User: The target is a non-specific serine/threonine protein kinase from Passeriformes.

Target sequence: MDWDWVAIKKIDLQEVSEKQRIVNEIMIMKRNRSPCVVTYLDSYLVHEELWLVMEYMDGGTLSAVIRETPMTEDEIATVSRECLQGLDFLHSNHVVHRDVKSINILLRTDGSVKLADFGLSAQLTPEQSRRSSVIGTAWWMAPEVVKGQPYGPKVDIWSFGIVGIEMVEQEVPYQNASPVSVQLLTATKGAPELRRPKFLSPLLRDFLSCCLQRDEARRCSAKELLQSTEATALSALAPSAPGEEAKEEPKEGNYCLIPAVVTAQLEYSKPGLNG

Starting binder: SGIEEVVIPPISDDLRESKAITLGESNVIRFTDFSEEDEERLRALLEKDGVNLSEDEFQEFIGKR

In silico complex, binder last:
């Protein structure tokens, strides 16, 4: 139990609709503890409110960072490695997040990057290894989701590809379009075009292309992306303990660049309510 | 919406070790400490919106399984 700061989601059970999402969030978080996933701490009933207690992420959202400052490719690489480790963990446990977007990626000043908000997540089983519900946030939805086709964990890889564009361009593709228009564009045109692709390194362009394959079968998994040339370059840039044994799992490292990104964000914005 | 998120600053070790005291609420009931009445009350609140957990699912949800 961490004695430091905690975040509490207070849920008025008489007002909130879709209480199944709340139950789902708690169950997914309890079952899937990882350094790359925001930690569930406890739950309380306070009168008619459910209080979900979680670790506090003191660096805010990636969305806020993207809005306030341009990210360098080194910073993008560091964030991407951590997020893919989280997705690989979830997908290896047959969990699909289904709502990956920059506002659900949280930061700590110690350099940690963690996935949050599991209310829309699905636990896959051998009996039901795919889903077809149209679930998520329009701008980040994979083509197969928008089309109501059977899908699996790689929908999260597409959504992370869209987060990659957010980090590069500081806005989501089709930001001013309606949710219906965005879904139609995704279904008919596939991957959005980058505004200035020649200003990106070949490695970063290739990484985004691997995430944003329209055909799920051709889209990379989180594990494949961690092993790719972009992930290899990301690993070379990220601090690691020299001489670690081959059997040690990668740990969340102390990434100097992530604290700098969080610090710049706090200097531009006053601390505010989590959104 | 019915959902509010708050952040709680560092609290002394003495207060943190008692979760009810740490949150400063005498009516704060930790899920794992539920009486049968508490379980019935939470289940009723969930059932209003059609969330019907089996007994095994409910016990896992409150952390007693």
């Amino acid at each position: 139990m961490d004695w430091d700061w905690v975040a509490i989601k207070k849920i008025d059970l008489q007002e909130v609709s879709e209480k199944q999402r709340i139950v789902n969030e708690i169950m997914i978080m309890k079952r899937n503890r990882s350094p790359c996933v925001v930690t569930y701490l406890d739950s309380y009933l306070v009168h008619e409110e459910l209080w979900l207690v979680m670790e506090y992420m003191d660096g805010g959202t990636l969305s806020a960072v993207i809005r306030e400052t341009p990210m360098t490719e080194d910073e993008i690489a560091t964030v991407s490695r951590e997020c893919l480790q989280g997705l690989d963990f979830l997908h290896s446990n047959h969990v699909v997040h289904r709502d990956v977007k920059s506002i659900n990626i949280l930061l700590r000043t110690d350099g940690s990057v963690k996935l949050a908000d599991f209310g829309l997540s699905a636990q896959l089983t051998p009996e039901q290894s795919r889903r077809s519900s149209v679930i998520g946030t329009a701008w980040w939805m994979a083509p197969e989701v928008v089309k109501g086709q059977p899908y699996g964990p790689k929908v999260d890889i597409w959504s992370f590809g869209i987060v990659g564009i957010e980090m590069v361009e500081q806005e989501v593709p089709y930001q001013n379009a309606s949710p219906v228009s965005v879904q139609l564009l995704t279904a008919t045109k596939g991957a959005p075009e980058l505004r200035r692709p020649k200003f990106l390194s070949p490695l970063l362009r290739d990484f985004l292309s691997c995430c944003l394959q329209r055909d799920e079968a051709r889209r990379c998994s989180a594990k494949e992306l961690l092993q790719s040339t972009e992930a290899t370059a990301l690993s070379a840039l990220a601090p690691s303990a020299p001489g670690e044994e081959a059997k040690e799992e990668p740990k969340e490292g102390n990434y100097c660049l992530i604290p700098a990104v969080v610090t710049a964000q706090l200097e531009y914005s006053k601390p505010g309510l989590n959104g | 919406s019915g959902i509010e998120e708050v952040v709680i600053p560092p609290i002394s070790d003495d207060l943190r070790e008692s979760k009810a005291i740490t949150l400063g609420e005498s009516n704060v009931i930790r899920f794992t400490d539920f009486s049968e009445e508490d379980e019935e009350r939470l289940r009723a609140l969930l059932e209003k919106d059609g969330v019907n957990l089996s007994e095994d699912e409910f016990q896992e949800f409150i952390g007693k399984r």

Reply: Every structure and outcome here comes from computation, with nothing measured in an assay.

User: The first candidate is R30V+D38A. Binder loop residue R30 forms a salt bridge with target D42 and lies against Y44, while D38 has no steady contact. Does it bind more tightly than the parent sequence?

Reply: No; predicted binding is far weaker, and the binder cannot be placed reliably. Losing the salt bridge is a plausible cause, but the two changes are not separated.

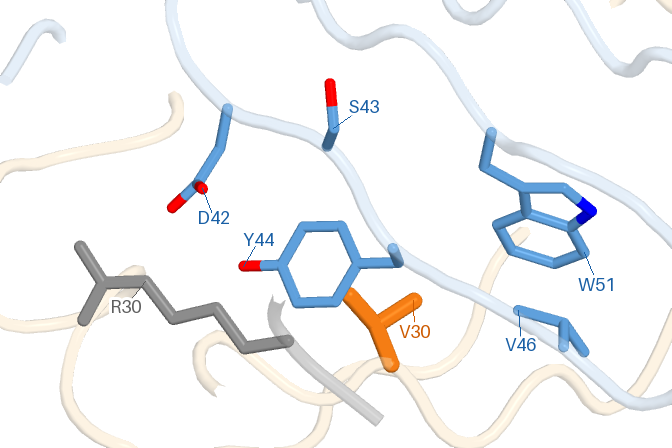
R30V overlaid on the parent pose near target D42 and Y44, with the old side chain gray, the new one orange and target residues blue. Dashes in these pictures mark polar contacts in a single prediction; some don't hold up in repeat predictions, and the text doesn't count them.

User: E4, in the binder's strand, makes a backbone hydrogen bond with target K10. What's the effect of E4Y?

Reply: Neutral, as predicted. Tyrosine hydrogen-bonds to target K9 and touches M54, but the pose shifts and the strand swaps backbone partners. Gains and losses seem to cancel, so the parent sequence stays.

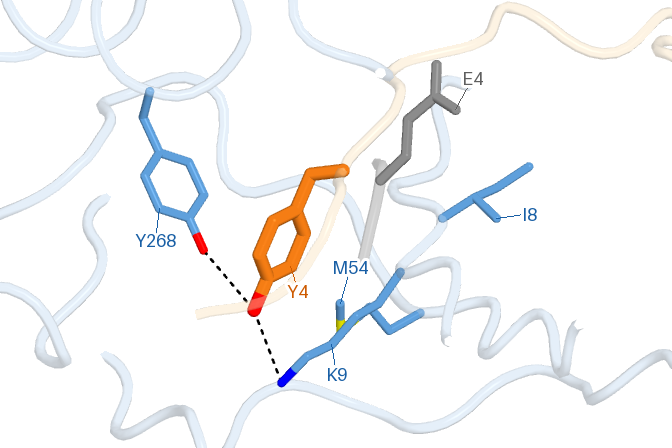
E4Y near target K9 and M54.

User: Would R30Q alone, replacing the arginine that pairs with target D42, disrupt binding?

Reply: Yes, modelled binding is weaker. Glutamine still touches target Y44 and hydrogen-bonds to D42, but binder F31 and R41 lose contact with target L45. A neutral hydrogen bond apparently cannot replace the charge pair.

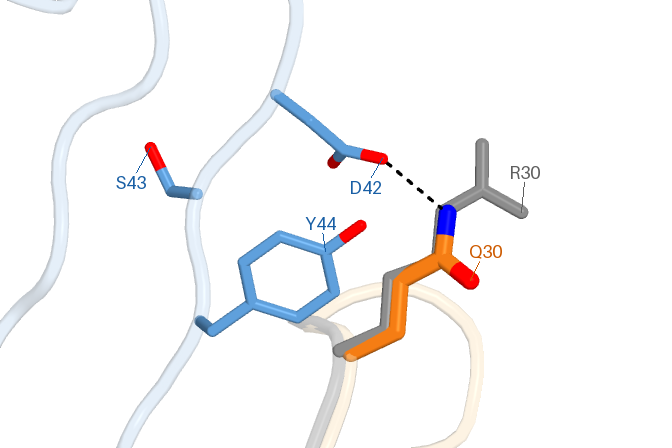
R30Q beside target D42 and Y44.

User: Binder strand residue I3 rests against target K9, I11 and V16. Should I expect I3D to boost binding?

Reply: No, expect a decline, and no dependable pose emerges. Aspartate probably suits this largely nonpolar patch poorly, since burying a charge is costly.

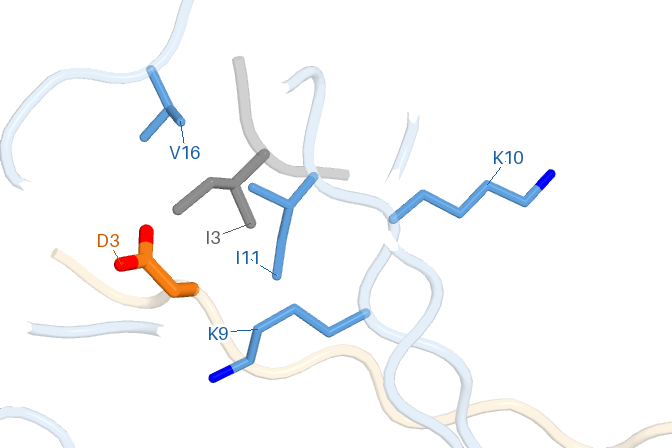
I3D overlaid on the parent pose near target K9, I11 and V16.

User: Binder V7, in the strand, touches target W5 and Y56, and loop residue V51 touches target K19 and Q20. Does V7T+V51I leave affinity intact?

Reply: No, predicted affinity drops. I51 keeps the same partners, but T7 has no steady contact and the pose shifts. A polar hydroxyl may suit the aromatic patch less than a methyl does, though neither change is isolated.

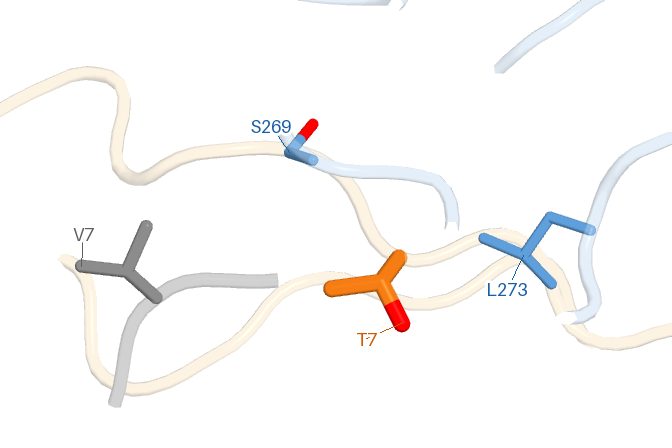
V7T near target S269 and L273.

User: Binder loop residue F31 pairs its backbone with target S43 and contacts Y44, L45 and L50. F61, in the binder's third helix, lies against target V23, I26 and M27. Is complex formation favoured or disfavoured by F31K+F61Y?

Reply: Strongly disfavoured in the prediction, which finds no reliable pose. Both changes bring polar groups to hydrophobic surfaces, so either could be responsible.

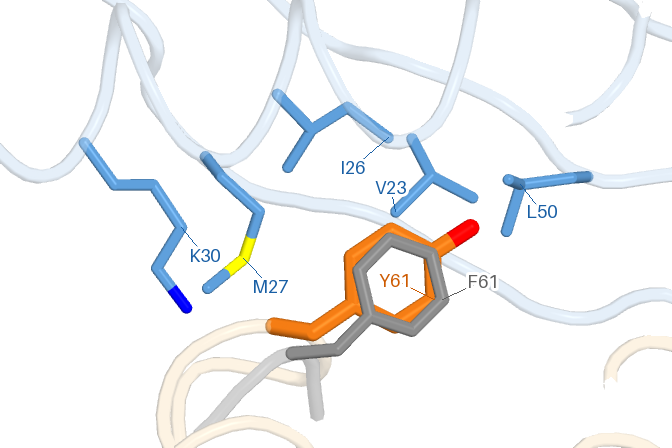
F61Y near target V23, I26 and M27.

User: Binder strand residue E5 touches target N274. Does the E5I variant bind more tightly?

Reply: Yes, it is predicted to. Isoleucine lies against target K9 instead, probably along its hydrocarbon stem, and its branched shape generally favours strands. E5I joins the parent sequence.

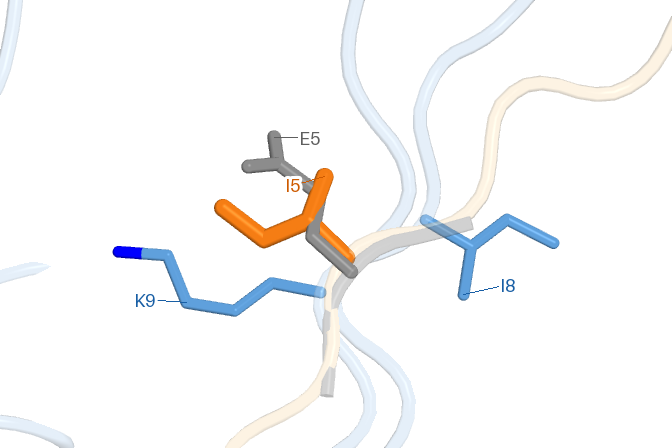
E5I beside target I8 and K9.

User: Neither I21 in the binder's first helix nor D38 in its second has a steady contact. What's the effect of I21F+D38E?

Reply: Negative, by the prediction. F21 reaches target I8 and E38 reaches target L45, but the pose shifts and binder I29 loses its backbone bond to L45. The new contacts may not repay that disturbance.

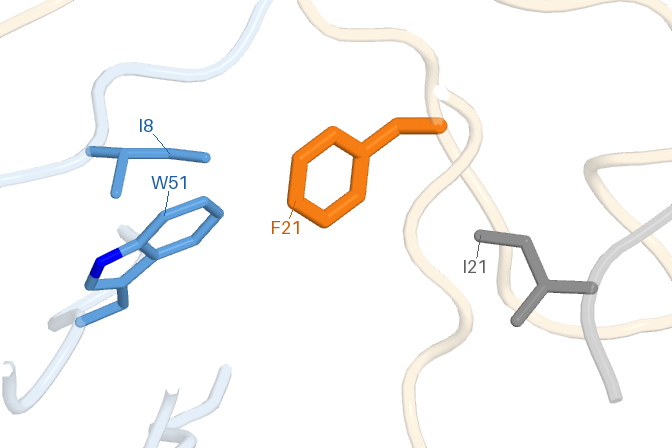
I21F near target I8 and W51.

User: Binder P10, just past the strand, touches target W3 and W5, while T22 in the first helix has no steady contact. Would P10L+T22A disrupt binding?

Reply: No, it enhances predicted binding. The pose shifts, and L10 contacts target D4 and V6, forming a backbone hydrogen bond with D4. A22 has no steady contact either. Leucine has the backbone NH that proline lacks, which may extend the strand pairing, although T22A could also contribute. Both changes enter the parent sequence.

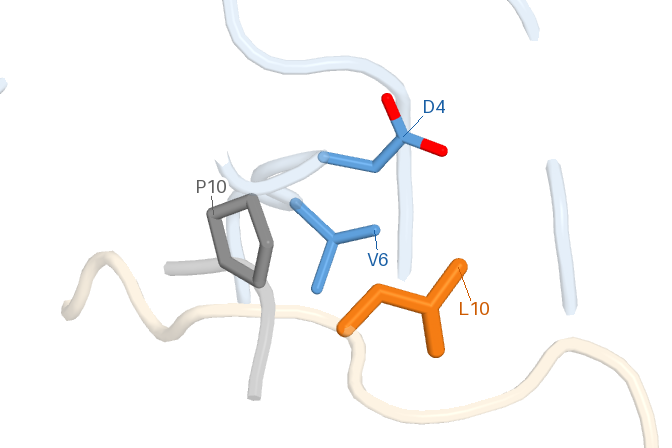
P10L beside target D4 and V6.

User: Binder D38 now grazes target L45. Should I expect D38E alone to boost binding?

Reply: No, expect a decline. E38 makes no steady contact, and binder L45 loses a hydrogen bond to target K19. The contacts do not clearly explain why so mild a change matters.

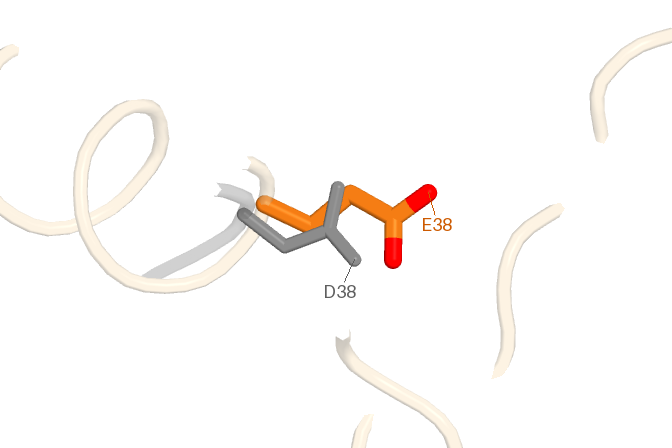
D38E, with no target residue close enough to draw.

User: L23, in the binder's first helix, touches target W51, and binder F61 covers target V23, I26 and M27. Does L23R+F61N leave affinity intact?

Reply: No, predicted affinity drops sharply, and the binder's position becomes uncertain. Two hydrophobic contact residues turn polar at once, which likely costs packing, but their shares are unknown.

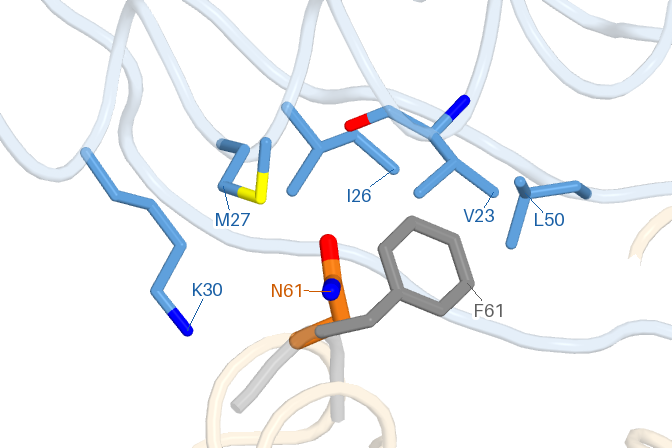
F61N near target V23, I26 and M27.

User: L46, in the binder's second helix, sits against target K19 and V23. Is complex formation favoured or disfavoured by L46F?

Reply: Neither; the modelled outcome is about the same. The ring keeps those partners and adds target L13 and L50, while binder L45 loses its hydrogen bond to target K19. The site seems to accept a larger hydrophobic group without rewarding it, so the parent sequence keeps leucine.

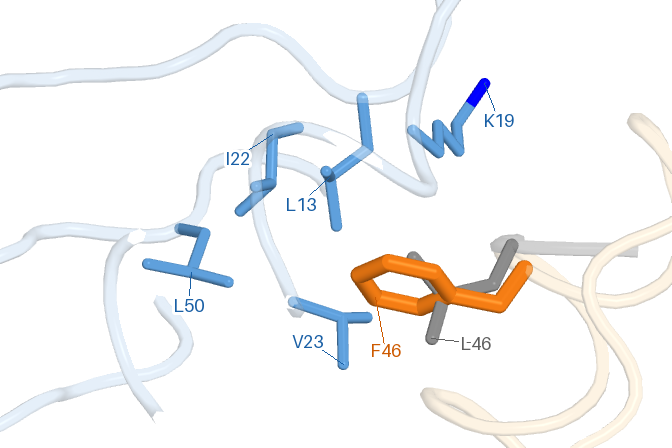
L46F among target L13, K19, V23 and L50.

User: The binder's own K19, in its first helix, only brushes target V53. Does the K19I variant bind more tightly?

Reply: Yes, predicted binding is much tighter. Isoleucine nestles among target I8, Y44, W51 and V53. Elsewhere, binder L15 gains contact with target V6, and binder E4 forms a salt bridge with target K10. A nonpolar side chain probably fills a hydrophobic patch that charged lysine could hardly use. The parent sequence takes on K19I.

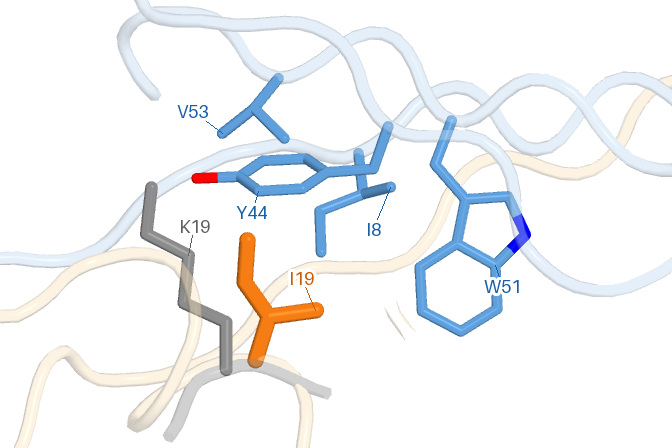
K19I among target I8, Y44, W51 and V53.

User: Binder G2, just before the strand, makes a backbone hydrogen bond with target D12. What's the effect of G2D?

Reply: Neutral, computationally. Aspartate keeps that bond and also touches target E15 and V16. The position likely works mainly through its backbone, and the change is not carried forward.

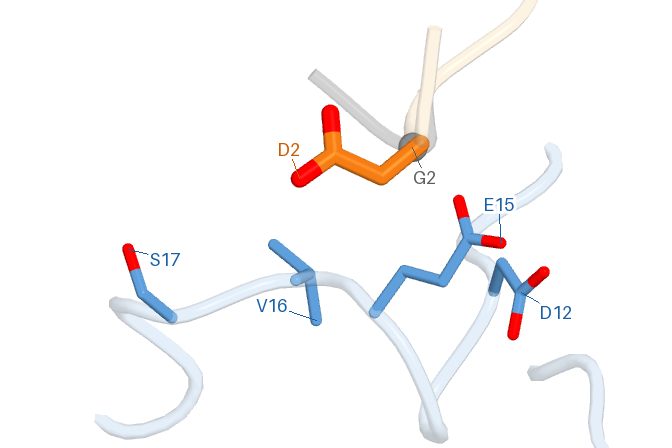
G2D near target D12, E15 and V16.

User: Binder R30 pairs with target D42, and binder L46 lies against target K19 and V23. Would R30E+L46H disrupt binding?

Reply: Yes, predicted binding is severely disrupted. E30 still touches target Y44 but puts a negative charge beside D42, while H46 makes only faint contact with its partners. Repulsion fits the earlier R30Q result, though lost packing at position 46 may add to the decline.

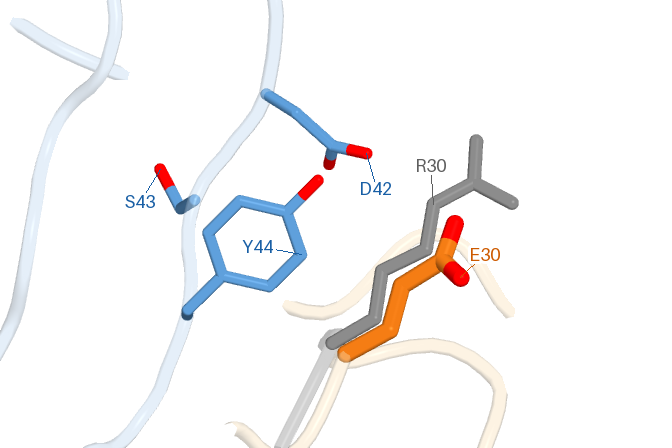
R30E beside target D42 and Y44.

User: Which design is best overall, and what does this target want from a binder?

Reply: The best carries E5I+P10L+K19I+T22A, and is predicted to bind far better than the starting binder, with a confidently modelled interface.

Its sequence is: SGIEIVVIPLISDDLRESIAIALGESNVIRFTDFSEEDEERLRALLEKDGVNLSEDEFQEFIGKR

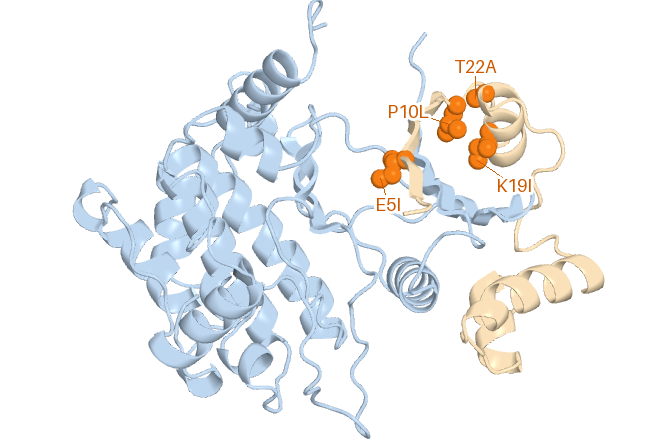
The final complex, with the target pale blue, the binder pale orange and the changed side chains as orange spheres.

The predictions favour a binder strand whose backbone pairs with the target from D4 to D12, with nonpolar side chains at binder positions 3 and 5, and probably 7. Leucine at 10 extends that pairing, though it appears only alongside A22. The clearest gain is isoleucine at binder position 19, against target I8, Y44, W51 and V53. Position 30 prefers arginine, with its positive charge facing target D42.

They also favour keeping binder L23, F31 and F61 hydrophobic, although that evidence comes from paired changes, and position 46 accepts leucine or phenylalanine. They argue against aspartate at 3, glutamate at 38 and removing or reversing the charge at 30. Extra contacts alone, as with G2D or L46F, do not ensure a predicted gain.